The target was a HEPN domain-containing protein from Pseudomonadota.

Target sequence: MKSNSLDNLVKIGQLKKESFSQDEFNGLVSSGKARLKDAEIDSLSPESRFDLAYNAAHALALAALRKCGYRSTHRYIVFQVLQQTTGLGPEIGRILSKCHDQRNLAEYEGHLEVNDQLLKELLLASKTLLKKVSS

Starting minibinder sequence: SKETVKERLEKAKKKYGAGSKEFVDALLEEARDLIKNPDATLKEFLILMIFINEAIFEQNEDLVISLLTELDEIKKESKDNPKNYEAFDYVLTN

All structures and outcomes described here were computed predictions, not experimental measurements.

## Trial 1: L68M + N94L

Our model suggested that L68M + N94L greatly hindered recognition of the target. In binder helix 4, methionine kept leucine's contacts with target I12 and Q14 and added L9. At the binder's C-terminus, L94 rested against target N104 but lost a backbone hydrogen bond to H100. The binder's N53 also lost its backbone bond to target Q80, so added packing may not have repaid the missing bonds.

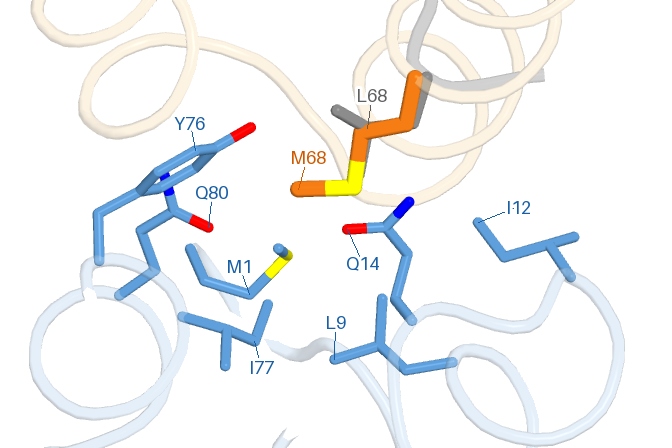
L68M near target L9, I12 and Q14, with the old side chain gray, the new one orange and target residues blue. In every panel, a dashed line is a polar contact in that particular model; the text goes by what most predictions agree on, which may be fewer bonds.

## Trial 2: E61R + N94Q

The call for E61R + N94Q was that predicted binding fell sharply. Arginine still touched target S5 but lost glutamate's hydrogen bond to target N8. Glutamine kept the bond to target H100 and added a backbone bond to Y76, which did not rescue the pair.

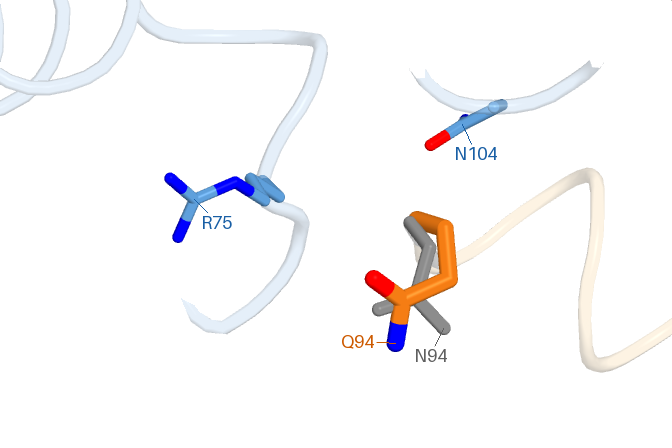
N94Q beside target R75 and N104.

## Trial 3: E61D + T93S + N94Q

The computed binding verdict on E61D + T93S + N94Q: worsened. Aspartate kept the charge but, being shorter, no longer bonded to target N8. Serine retained a backbone bond to target R75 but, lacking threonine's methyl group, stopped packing against H74. Glutamine behaved as before.

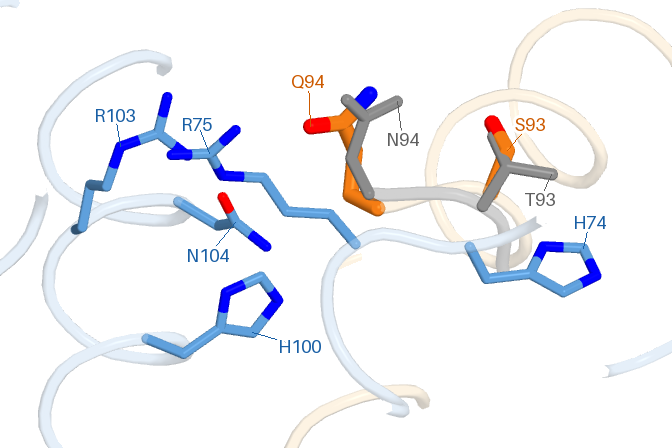
N94Q and T93S near target H74, R75 and H100.

## Trial 4: I65P

The binder bearing I65P was predicted to stick far worse than the best design so far. Isoleucine had leaned on target N8 and I12, whereas proline reached only N8, and binder E61 lost its hydrogen bond there. Proline lacks a backbone NH and probably disturbed helix 4.

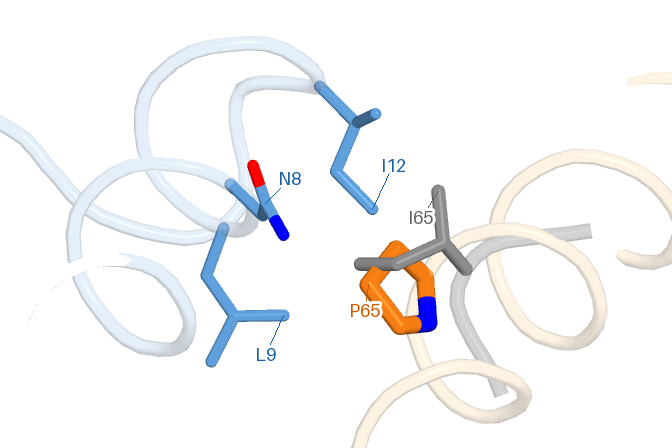
I65P facing target N8, L9 and I12.

## Trial 5: K43V + I50K + Y90N

The modelled interaction between the target and the K43V + I50K + Y90N variant suffered. Valine gave up lysine's packing against target Y108 and its salt bridge to E109, a plausible cost. The binder's K50 touched target D101 without forming a salt bridge, while its N90 gained a hydrogen bond to target Y108.

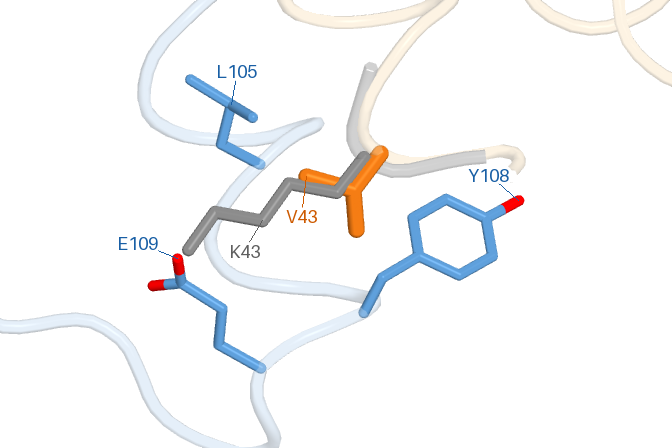
K43V beside target L105, Y108 and E109.

## Trial 6: M49F + N53K + E61R

Our model suggested that M49F + N53K + E61R hindered recognition. Phenylalanine lay against target Y76, as methionine had. Lysine traded hydrogen bonds with target Q80 and D101 for packing and a salt bridge to D101, and arginine again lost the bond to target N8. The blame could not be apportioned.

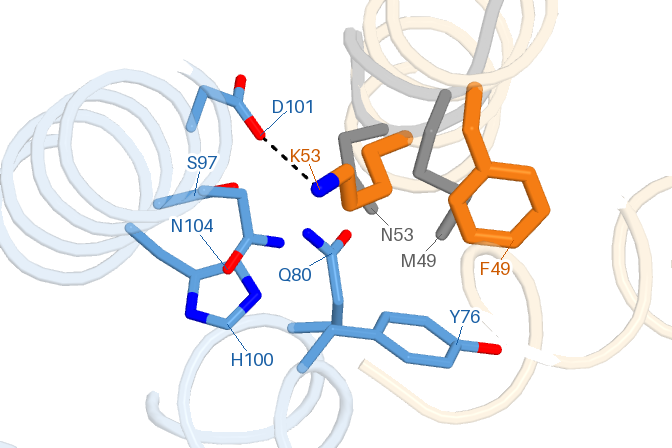
N53K and M49F near target Y76, Q80 and D101.

## Trial 7: N53S

For N53S, predicted binding was about flat, and the swap was not kept. Serine preserved the hydrogen bond to target D101 but let go of Q80. New backbone bonds from binder I56 and Q59 to target M1 and K2 may have compensated.

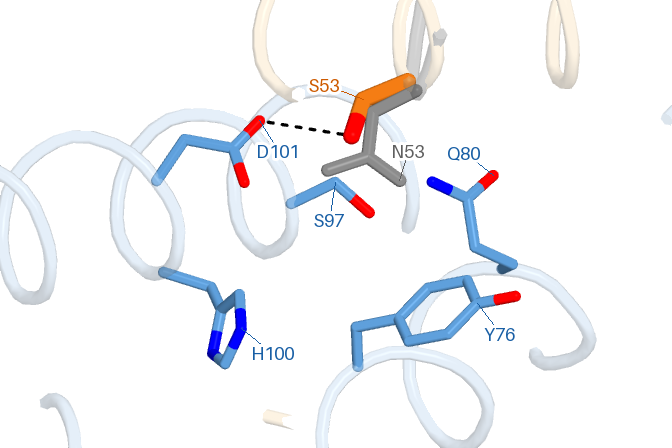
N53S near target Q80 and D101.

## Trial 8: L92G

The modelled binding verdict on L92G: worsened. Both residues only grazed target H74 and Y76, so direct contacts explained little. Flexible glycine may have loosened the end of binder helix 5.

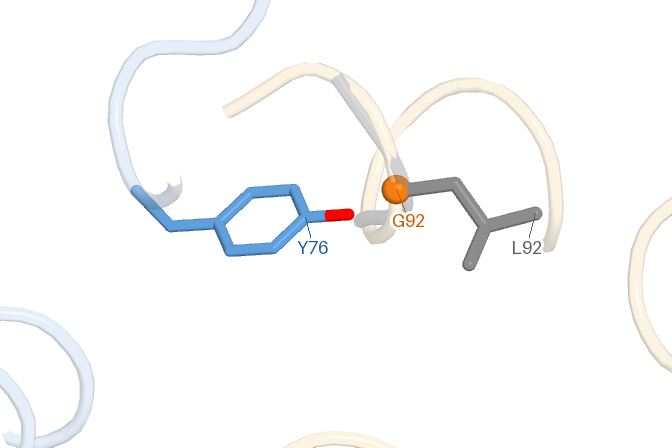
L92G beside target Y76.

## Trial 9: L46V + N53Y + F57I

The binder bearing L46V + N53Y + F57I was expected to stick far worse than the best design so far. It could not be placed reliably on the target, leaving its new contacts unknown. All three swaps altered helix 3, where leucine had met target N104, L105 and Y108, asparagine had bonded to Q80 and D101, and phenylalanine had covered Q80, G93, R94 and S97.

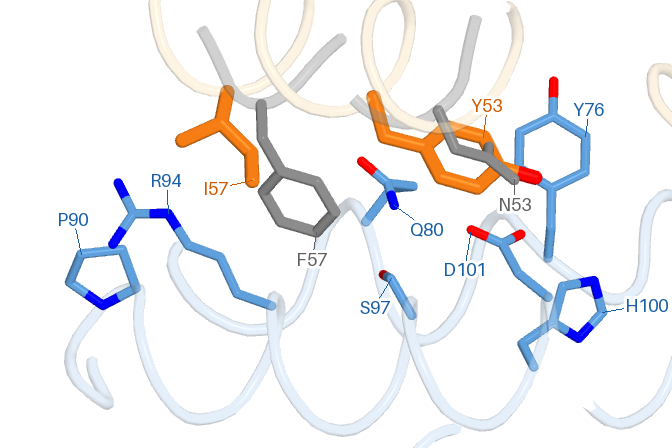
N53Y and F57I with target Q80, R94, S97 and D101.

## Trial 10: E61L

The predicted interaction with the E61L variant suffered. Leucine touched target M1, S5 and N8, but its side chain could not hydrogen-bond. This lone swap suggested that glutamate's bond to target N8 mattered more than extra nonpolar contact.

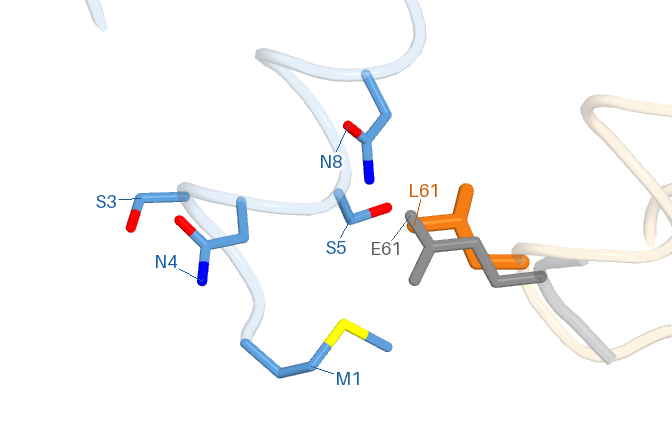
E61L near target M1, S5 and N8.

## Trial 11: A18E + N84G

Our model suggested that A18E + N84G enhanced recognition, and this became the best design so far. Neither position, in a loop and helix 5 respectively, held steady contact with the target before or after. Any effect was presumably indirect, perhaps through the binder's fold.

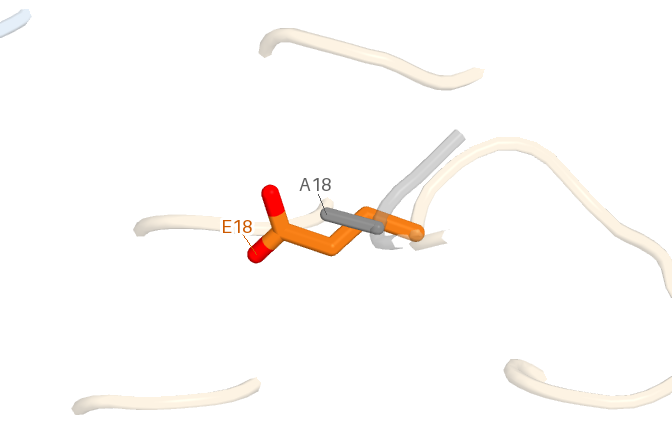
A18E, with no target residue close enough to draw.

## Trial 12: L92M

The call for L92M was that predicted binding rose, and the swap was carried forward. Methionine only brushed target Q14, H74 and Y76, but binder N94 gained backbone bonds to target R103 and N104. A reseated C-terminus may have outweighed the loss of binder Y90's bond to target E107 and binder T93's packing against target H74.

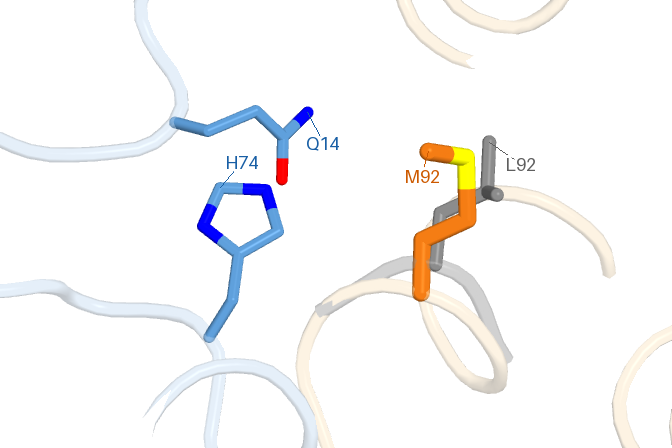
L92M near target Q14 and H74.

## Trial 13: Q59L

The computed binding verdict on Q59L: steady, so it was set aside. Either residue in this loop merely skimmed target K2, leaving little to gain or lose.

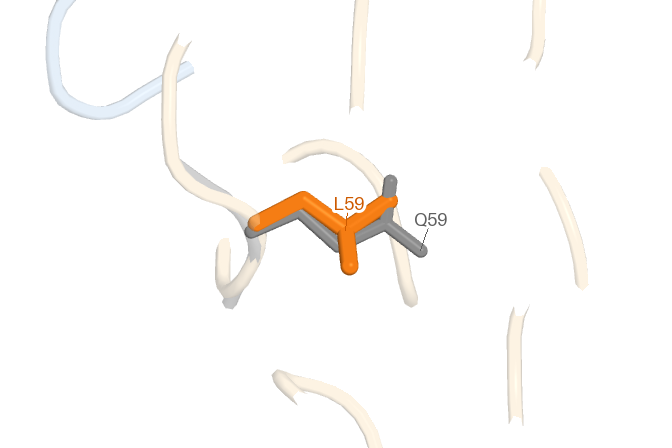
Q59L, with no target residue close enough to draw.

## Trial 14: F23Y

The binder bearing F23Y was predicted to stick far worse than the best design so far. Neither residue had steady target contact to explain this. The added hydroxyl may have upset packing around binder helix 2.

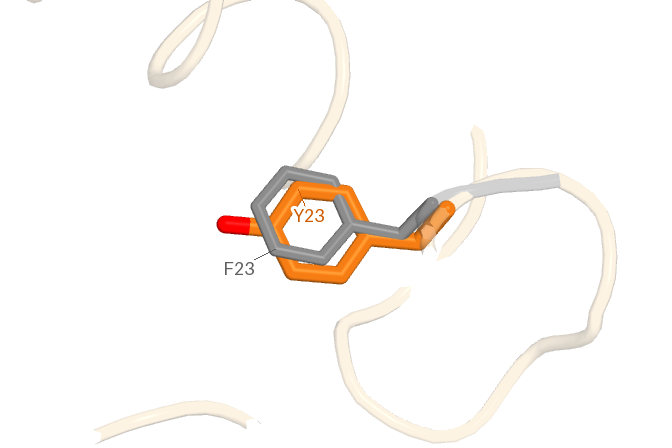
F23Y, with no target residue within drawing range.

## Trial 15: E54D + E58W + N94D

The modelled interaction with the E54D + E58W + N94D variant suffered badly. Tryptophan replaced a salt bridge to target R94 with packing, although binder D54 picked up that bridge. The binder's D94 paired with target R75, but lost the backbone bonds to H100, R103 and N104 and sat near the target's negative E107, which probably repelled it.

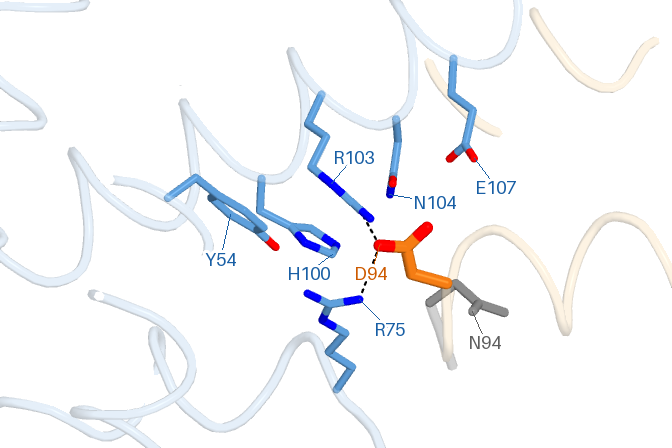
N94D among target R75, H100, R103, N104 and E107.

## Trial 16: M49K + Q59L + N60S

Our model suggested that M49K + Q59L + N60S enhanced recognition, and all three swaps were kept. Lysine touched target Y76 more lightly than methionine had, and the loop swaps added no contact. Meanwhile, binder T93 regained target H74, and binder N94 formed a backbone bond with target Y76. The C-terminus may have settled better, though no single swap could be credited.

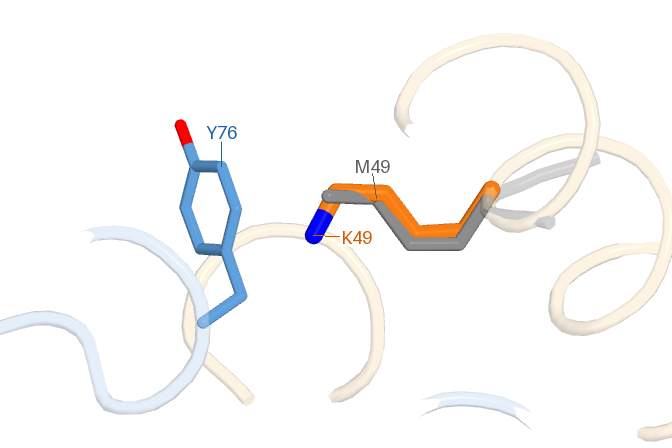
M49K beside target Y76.

## Trial 17: K49F

For K49F, predicted binding went down. Phenylalanine grazed target D101 instead of Y76, and the binder's C-terminus lost the contacts it had just gained with target H74 and Y76. This hinted that position 49 acted through the seating of that end.

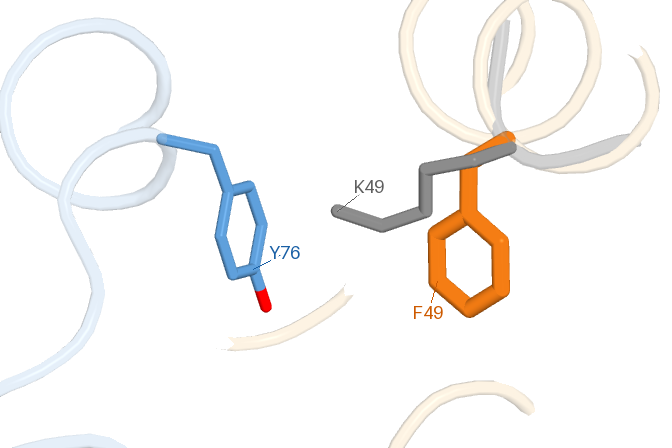
K49F beside target Y76.

## Trial 18: N53D + E58I + E61L

The computed binding verdict on N53D + E58I + E61L: worsened. Aspartate put a negative charge beside target D101, where asparagine had made a hydrogen bond. Isoleucine forfeited the salt bridge to target R94, and leucine the bond to target N8. Each change could have contributed.

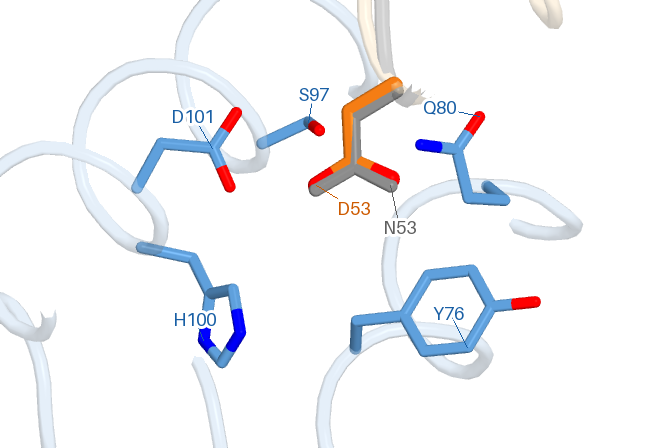
N53D near target Q80 and D101.

## Trial 19: K49L + F57A + T93S

The binder bearing K49L + F57A + T93S was expected to stick far worse than the best design so far. Alanine was too small to replace the ring's packing against target Q80, G93, R94 and S97. Serine lost the hold on target H74 and R75, and leucine found no steady partner. The missing ring was a likely cause, but was never tested alone.

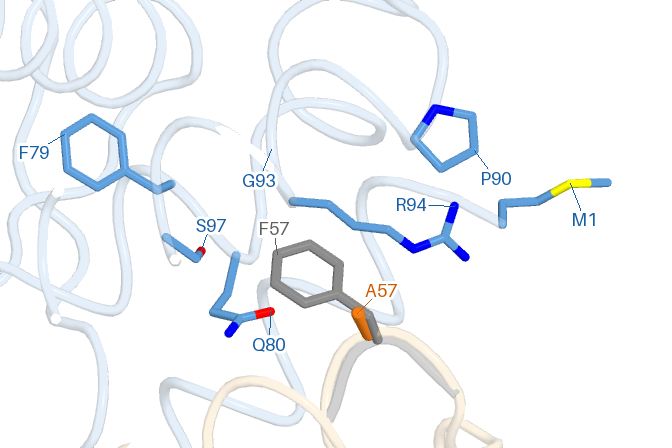
F57A facing target Q80, G93, R94 and S97.

## The best design

The overall best came from trial 16 and carried A18E + M49K + Q59L + N60S + N84G + L92M. It was predicted to bind far better than the start, with a confidently modelled interface.

Final sequence: SKETVKERLEKAKKKYGEGSKEFVDALLEEARDLIKNPDATLKEFLILKIFINEAIFELSEDLVISLLTELDEIKKESKDNPKGYEAFDYVMTN

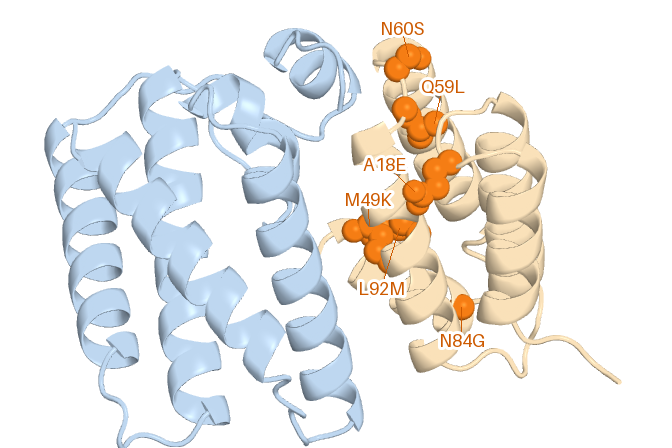
The final complex, with the target pale blue, the binder pale orange and side chains that differ from the start as orange spheres.

## What this target wanted

The predictions favored preserving the main contacts and making changes around them. In binder helix 3, that meant nonpolar L42 and L46 against target Y108, positive K43 by target E109, I50 against target D101, and I56 against target M1 and Q80. It also meant aromatic F57 over target G93 and S97, negative E58 by target R94, and a small, neutral hydrogen-bonding residue at binder position 53. Most of these preferences rested on contacts or combined swaps.

In helix 4, the predictions favored E61 bonding to target N8, with nonpolar I65 and L68 against target I12. At the binder's C-terminus, they favored T93 and N94, which made backbone bonds with target R75, Y76, H100 and N104, supported by methionine at binder position 92 and lysine over phenylalanine at 49.

Designs fared worse in the model with proline at binder position 65, glycine at 92, tyrosine at 23 or any tested replacement of E61, as did combinations that put an acidic side chain beside target D101 or E107.